# Fitting a nanobody to an acidic face of acyl carrier protein

A surface that mixes exposed aliphatic side chains with many carboxylates poses a chemical problem: a binder must cover the nonpolar groups while leaving the charges solvated or suitably paired. The largely helical site examined here, on the acyl carrier protein of Pseudorhodoplanes sp., was such a surface. All structures and binding effects described here were predicted by computation rather than measured.

Target sequence: MALLRIALALLVTCTVARSATSLSVAGCQGAVTGLIADHFDVENPKVVPRANLEKDLGADDLDQVELVLAMEELFKIEIPDDEADRLKTVGDMVAFANRNAKTGCR

Starting nanobody sequence: QVQLQESGGGLVQAGGSLRLSCAVSGITGTFEHAYWYRQAPGKQRELVAIITRTGLTGYADSAKGRFTISRDNTKNTVYLQMDNLKPEDTAVYYCNARVSGVNYWGQGTQVTVSS

Predicted complex (target, then binder):
Amino acid sequence: MALLRIALALLVTCTVARSATSLSVAGCQGAVTGLIADHFDVENPKVVPRANLEKDLGADDLDQVELVLAMEELFKIEIPDDEADRLKTVGDMVAFANRNAKTGCR
Amino acid sequence: QVQLQESGGGLVQAGGSLRLSCAVSGITGTFEHAYWYRQAPGKQRELVAIITRTGLTGYADSAKGRFTISRDNTKNTVYLQMDNLKPEDTAVYYCNARVSGVNYWGQGTQVTVSS
């Protein structure tokens, strides 16, 4: 019964560093907002996650397709047509990139 | 070597139709995405239509509802069907296609719409 009292030897330093808060949201946001700002030739501070591409940034039909292609190029991904149709805001694009990008988010 | 050759331009009366073709040669497989641009005399070149590898399309407001971009991957050809043409559609039309990460231009085809 006394042989396995080794359980009293506790892990003294068991701090799990979670880096999710430092990079998870900002992982792709900078790259996506830069891509959008460059496309519309606007200042980065106007490219906020809640901004609607059409209503707030003036994206027309061509702009939306061009932004999809630019994301595919930057992040080395393929965006299915049905997913592309759901990208209405800057935040939608950032969330998609965070889920799917293989490169380019740093 | 990759080459783009446009055809199908010409003179047409307002309300008429034309079909432009852009044949992509010198490639293995098919091109990625493609574009139609146009440039009228004294104006900046403007993007008219896009088609992606998967067939997603986009149009300039001036073309929407009248122009249709399409592709035939077995012929490596991009098309622009232009219906209900207007004098303001008069321009040189250029195709652009992306092949293996590089964008290539055709030499252009003249479209002239008389009133």
């Amino acid at each position: 019964m006394a042989l396995l009292r080794i359980a009293l030897a506790l892990l003294v330093t068991c701090t799990v560093a979670r880096s999710a808060t430092s990079l998870s949201v900002a992982g792709c946001q900078g790259a996506v907002t830069g891509l959008i700002a460059d496309h519309f030739d606007v200042e980065n501070p106007k490219v906020v996650p809640r901004a609607n591409l059409e209503k707030d940034l003036g994206a027309d039909d061509l702009d939306q397709v061009e932004l999809v292609l630019a994301m595919e190029e930057l992040f080395k991904i393929e965006i299915p047509d049905d997913e592309a149709d759901r990208l209405k805001t800057v935040g939608d694009m950032v969330a998609f990139a965070n889920r799917n990008a293989k490169t380019g988010c740093r | 070597q990759v080459q783009l050759q446009e055809s199908g331009g010409g003179l047409v009366q307002a309300g008429g139709s034309l079909r432009l073709s852009c044949a992509v040669s010198g490639i293995t497989g098919t091109f990625e995405h493609a574009y139609w641009y146009r440039q009228a005399p004294g104006k900046q070149r403007e993007l008219v239509a896009i088609i992606t590898r998967t067939g997603l399309t986009g149009y300039a407001d001036s073309a929407k509802g009248r122009f249709t971009i399409s592709r035939d991957n077995t012929k490596n050809t991009v098309y622009l069907q232009m219906d209900n043409l207007k004098p303001e559609d008069t321009a040189v039309y250029y195709c652009n296609a992306r092949v293996s990460g590089v964008n290539y231009w055709g030499q252009g085809t003249q479209v002239t719409v008389s009133s």

Residues were numbered sequentially along each chain, without an antibody numbering scheme. In the starting model, nanobody Leu47, Ile50 and Leu56 together covered target Leu62, Val65 and Glu66, while nanobody His33 and Thr52 rested against target Leu69. Each round applied one or more swaps to the working design, the best obtained up to that point, and was judged against it.

## The CDR loops around the aliphatic patch

Round 1 introduced H33Q+R98H, and predicted binding moved upward. In CDR1, Gln33 lay against target Leu69 as the histidine had. In CDR3, His98 gave up the arginine's salt bridge to target Glu73 and found no steady partner. These contacts did not explain the gain, and neither swap could be credited alone. Both entered the working design.

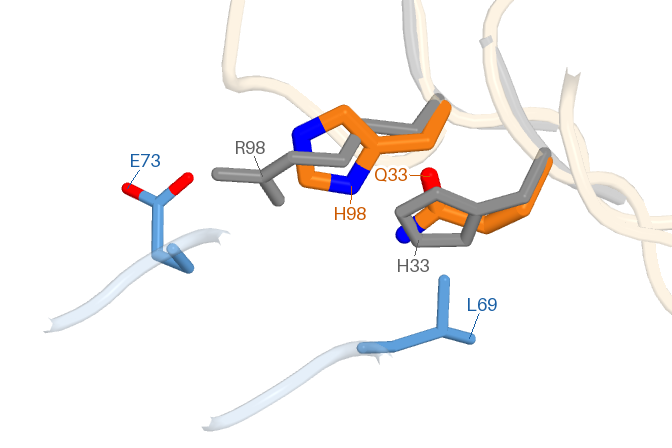
H33Q+R98H near target Leu69 and Glu73, with old side chains in gray, new ones in orange and target residues in blue. The close-ups each come from a single predicted structure, whose polar contacts are dashed; the text follows the consensus of the predictions, so the two can differ.

All told, the G58V variant of round 2 was predicted to bind far more weakly. Gly58 in CDR2 had grazed target Asp61, Leu62 and Val65, whereas the variant could not be placed reliably on the target. The branched valine probably needed more room than was available, and it was discarded.

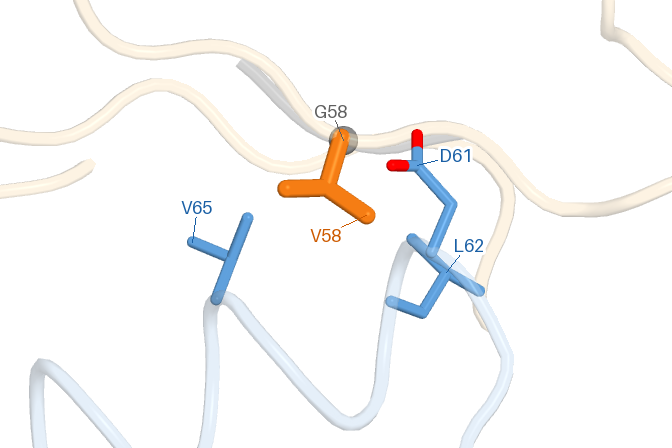
G58V laid onto the earlier design's pose, beside target Asp61, Leu62 and Val65.

With Q33M in round 3, modelled binding suffered severely. The glutamine had met target Leu69, but methionine yielded no dependable complex and was dropped. A nonpolar side chain would ordinarily suit a neighboring leucine, so the contacts left this loss unexplained.

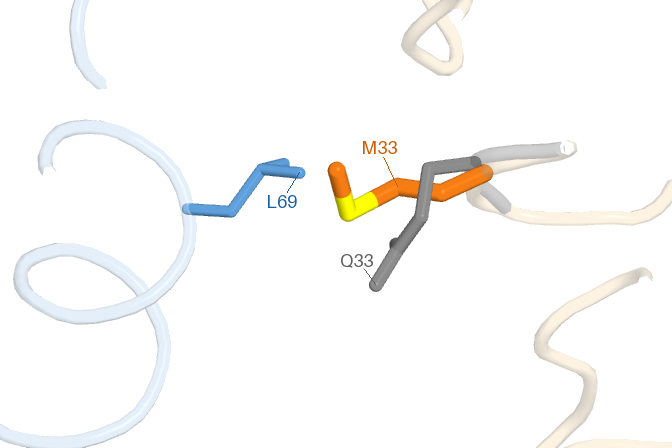
Q33M superimposed on the earlier design's pose, near target Leu69.

In round 4, Y35L+T54Y was very harmful to predicted binding. CDR1 position 35 lost its faint contact with target Leu69. In CDR2, Thr54 had touched target Glu78 and hydrogen-bonded to Asp81; Tyr54 instead bonded to Glu78 and lay along the target from that residue through Ile79 to Pro80. Either the missing aromatic ring at 35 or the lost Asp81 bond could have mattered, and neither swap was kept.

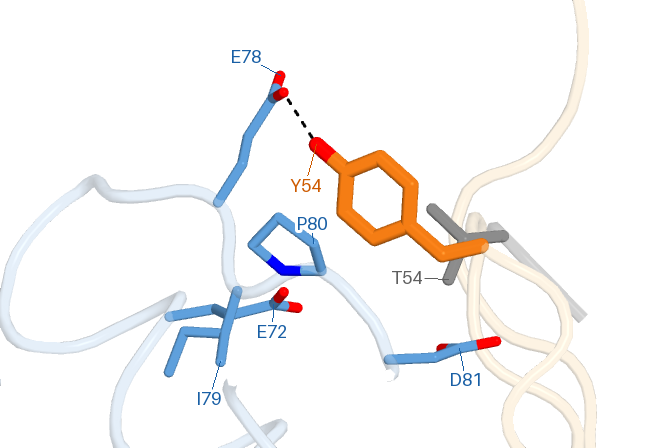
T54Y among target Glu72, Glu78, Ile79, Pro80 and Asp81.

Round 5 tested L56Y, and predicted binding showed no clear movement. Leu56 in CDR2 had contacted target Val65. Tyrosine kept that contact, reached target Val68, Asp81 and Ala84, and formed a hydrogen bond to Asp85 and a backbone hydrogen bond with Asp81. The cost of stripping water from those carboxylates may have offset the broader contact. Leucine was retained.

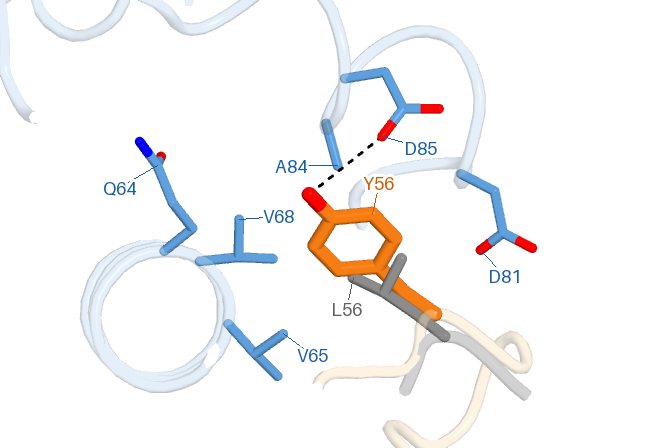
L56Y with target Val65, Val68, Asp81, Ala84 and Asp85.

Overall, the L56S+G58R variant of round 6 was expected to bind far more weakly. It shortened the side chain covering target Val65 and put a long one where glycine had skimmed target Asp61, Leu62 and Val65. No credible binding arrangement emerged, and the pair was rejected. Crowding at nanobody position 58 was plausible, although the serine could have contributed.

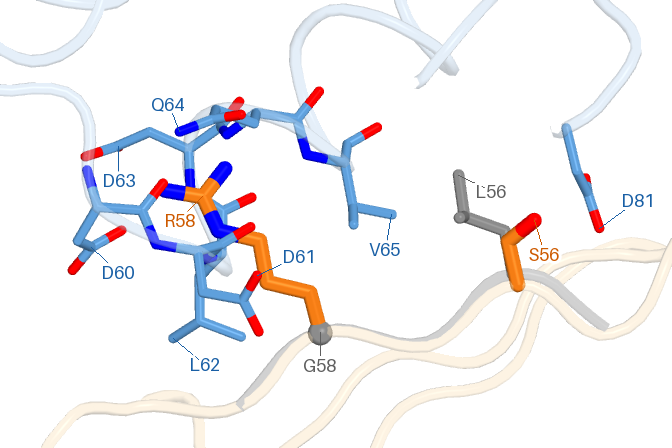
L56S+G58R laid onto the earlier design's pose, near target Asp60 through Val65 and Asp81.

In the case of G58Y in round 7, computed binding suffered greatly. The glycine's light contact with target Asp61, Leu62 and Val65 gave way to an uncertain placement of the nanobody, consistent with too little space for a ring. Glycine stayed.

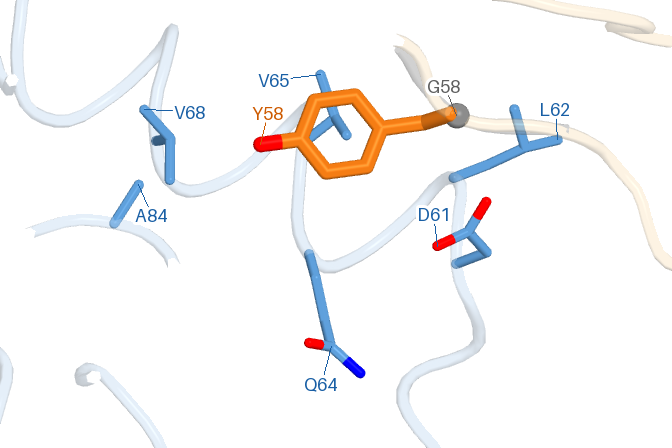
G58Y overlaid on the earlier design's pose, with target Asp61, Leu62, Gln64 and Val65.

For predicted binding, Q33R in round 8 was strongly detrimental. Replacing the glutamine beside target Leu69 left no well-defined complex, despite a charge complementary to the acidic surface. Together with the methionine result, this suggested that long, flexible replacements fitted this CDR1 position poorly. Gln33 remained.

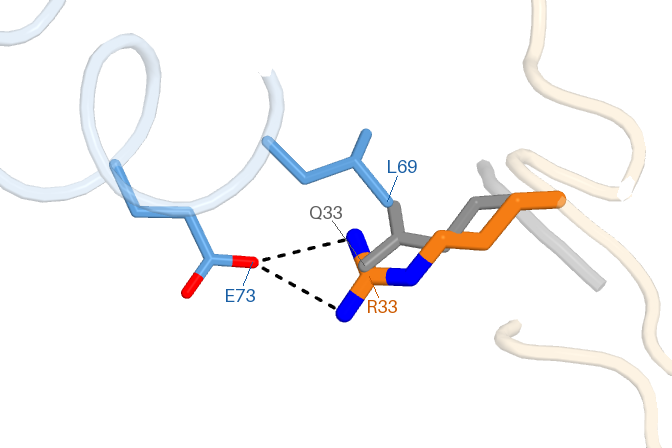
Q33R near target Leu69 and Glu73.

## CDR2 opposite target Asp81 and Asp85

Round 9 combined G55H+L56S, and predicted binding moved downward. Nanobody Gly55 had brushed target Asp81, whereas His55 made no persistent contact. Ser56 exchanged the leucine's contact with target Val65 for a hydrogen bond to Asp81, and framework Leu47 gained contact with target Glu66. Lost nonpolar cover or a less flexible loop could have been responsible. The pair was set aside.

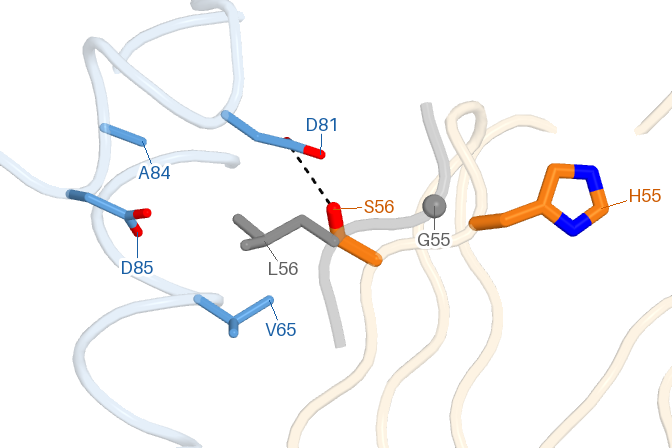
G55H+L56S with target Val65, Asp81, Ala84 and Asp85.

All told, the L56R variant of round 10 was predicted to bind more strongly. Arg56 left target Val65 to lie against Asp81 and form a salt bridge with Asp85. Elsewhere, nanobody Leu47 gained contact with target Glu66, and nanobody Thr52 lost contact with target Leu69. Because tyrosine had reached the same aspartates without benefit, charge pairing was the likely advantage. Arg56 joined the working design.

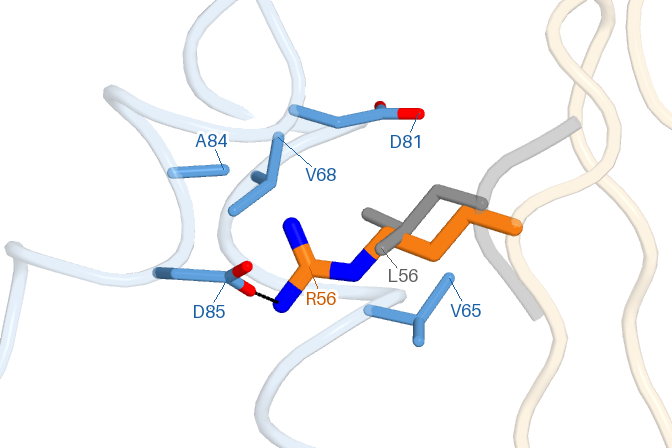
L56R with target Val65, Val68, Asp81, Ala84 and Asp85.

## CDR2 beside target Asp61, and the CDR1 flank

With Y59H in round 11, modelled binding was essentially unaffected. Tyr59 in CDR2 had only skirted target Asp61 and Leu62, while His59 made a backbone hydrogen bond to Asp61. Tyrosine had made such a bond in the starting model, so it was not peculiar to histidine. The swap was not adopted.

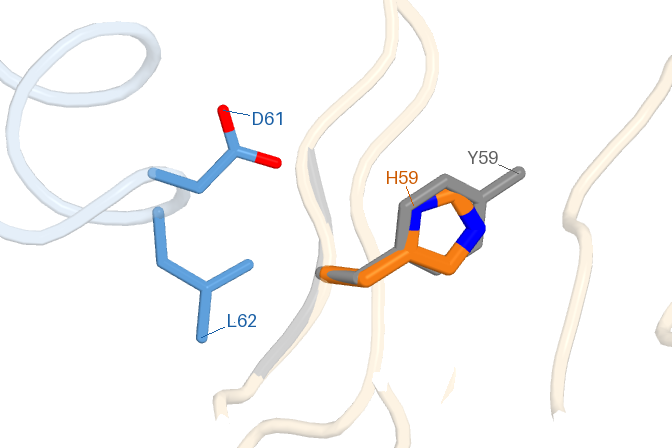
Y59H beside target Asp61 and Leu62.

In round 12, G58K was very harmful to predicted binding. Although the glycine had sat close to target Asp61, a potential partner for lysine, the variant found no reliable orientation. Bulk apparently outweighed any electrostatic attraction, and lysine was rejected.

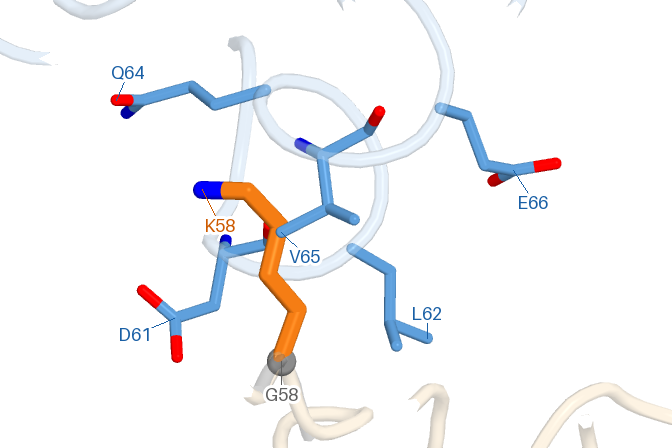
G58K laid onto the earlier design's pose, near target Asp61, Leu62, Gln64, Val65 and Glu66.

Round 13 introduced Y59L, and predicted binding stayed about level. Like histidine, leucine replaced the tyrosine's marginal contacts with a backbone hydrogen bond to target Asp61. Similar outcomes from such different residues implied that this side chain contributed little. Tyr59 was retained.

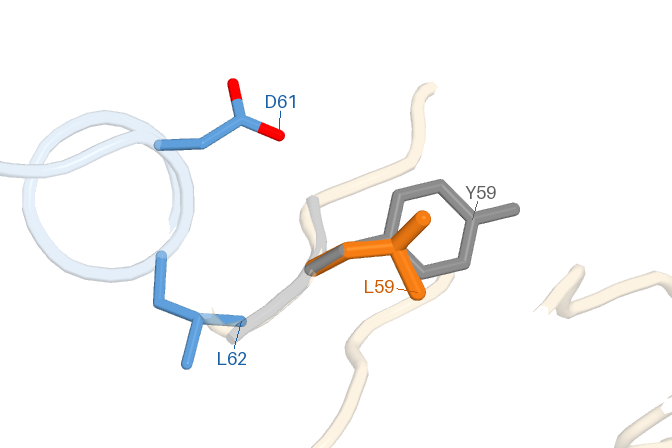
Y59L beside target Asp61 and Leu62.

Overall, the Y35I variant of round 14 was computed to bind far more weakly. Nanobody Tyr35 had made only glancing contact with target Leu69, yet isoleucine left no trustworthy complex and was dropped. The result echoed round 4, where leucine at this position accompanied another swap. The tyrosine may have supported neighboring nanobody side chains in a way that aliphatic residues could not.

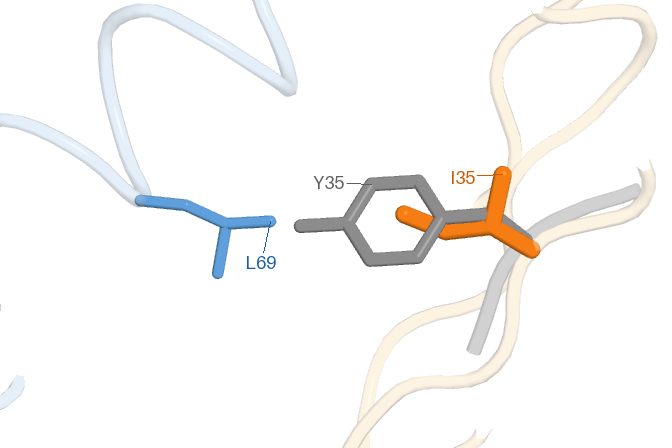
Y35I near target Leu69.

Round 15 applied G58Y to the working design now carrying Arg56, and predicted binding suffered severely. In place of the glycine's light contacts, Tyr58 rested on target Val65. However, nanobody Ile50 lost target Glu66, and framework Lys64 lost target Asp61. The ring appeared to make its own contact by pushing nearby ones apart, and it was not kept.

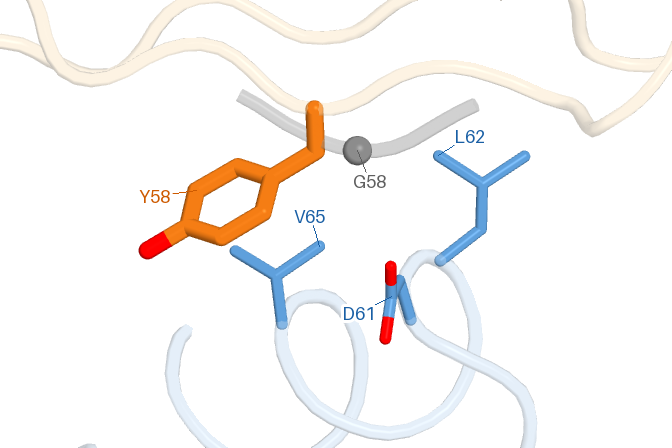
G58Y with target Asp61, Leu62 and Val65.

For modelled binding, T28P in round 16 was of little consequence. Neither threonine nor proline at this CDR1 position engaged the target steadily, which probably explained the tolerance. The working design kept threonine.

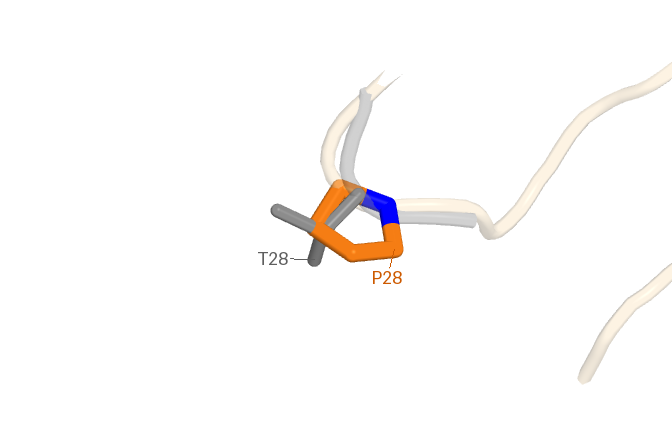
T28P, with no target residue close enough to be drawn.

Round 17 combined G58Y+Y59R, and predicted binding moved sharply downward. Both original residues had lightly touched target Asp61 and Leu62, and the variant could not be positioned with confidence. Tyr58 alone had caused a large predicted loss, so the effect of Arg59 remained unknown. Both swaps were discarded.

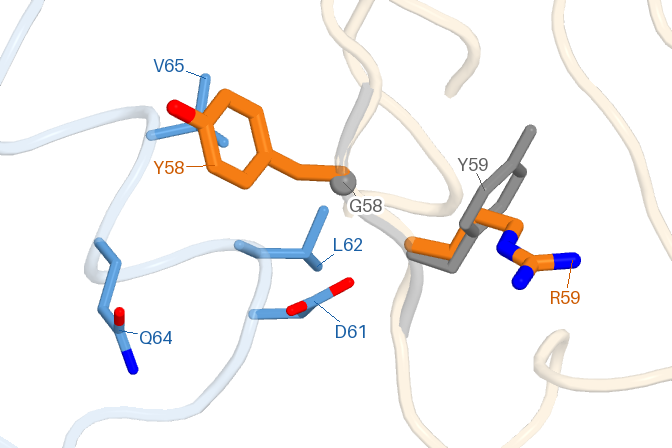
G58Y+Y59R superimposed on the earlier design's pose, near target Asp61, Leu62, Gln64 and Val65.

All told, the G58A variant of round 18 was predicted to bind more strongly. Where glycine had merely grazed target Asp61, Leu62 and Val65, alanine settled against them. A methyl group apparently filled a gap too shallow for valine or anything larger. Ala58 was carried forward.

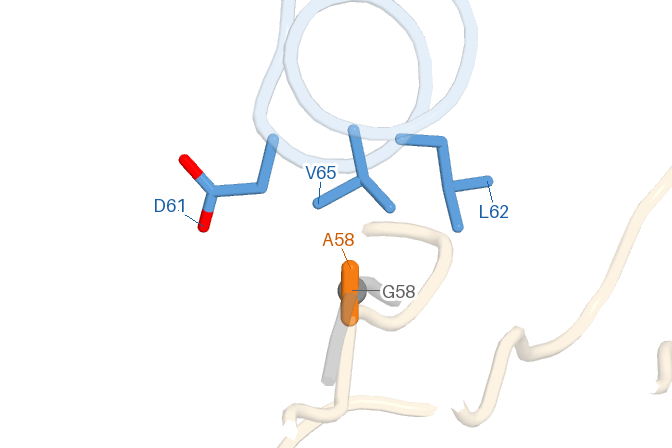
G58A with target Asp61, Leu62 and Val65.

## The whole interface

The best design overall carried H33Q+L56R+G58A+R98H. It was predicted to bind far better than the starting nanobody, and its interface was modelled with confidence.

Final nanobody sequence: QVQLQESGGGLVQAGGSLRLSCAVSGITGTFEQAYWYRQAPGKQRELVAIITRTGRTAYADSAKGRFTISRDNTKNTVYLQMDNLKPEDTAVYYCNAHVSGVNYWGQGTQVTVSS

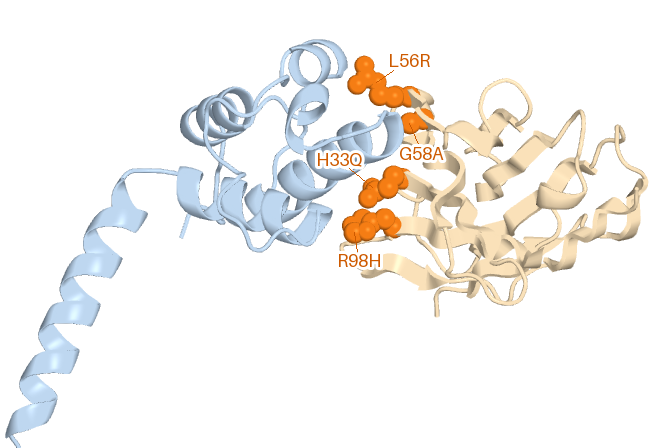
The whole final complex, with the target in pale blue, the nanobody in pale orange and side chains that differ from the start as orange spheres.

The predictions favored a closely fitted nonpolar center, with nanobody Leu47, Ile50 and Ala58 covering the patch around target Leu62 and Val65. Around it, basic side chains paired with carboxylates: nanobody Arg56 with target Asp85, Arg53 with target Glu72 and Glu78, and Lys64 with target Asp61. Polar nanobody residues completed the interface. Thr54 hydrogen-bonded to target Asp81, Gln33 lay against target Leu69, and His98, initially unpartnered, hydrogen-bonded to target Glu73 in the final model. Only Arg56 and Ala58 were isolated as predicted gains, and the roles of nanobody positions 47, 50, 53 and 64 rested on contacts alone.

The predictions disfavored side chains larger than alanine at nanobody position 58, methionine or arginine at 33, and an aliphatic replacement for Tyr35. They were largely indifferent to the single swaps at 28 and 59. On this acidic target, they favored added positive charge where it had room to reach a carboxylate, as at position 56, and no more than a methyl group where the two proteins came close at position 58.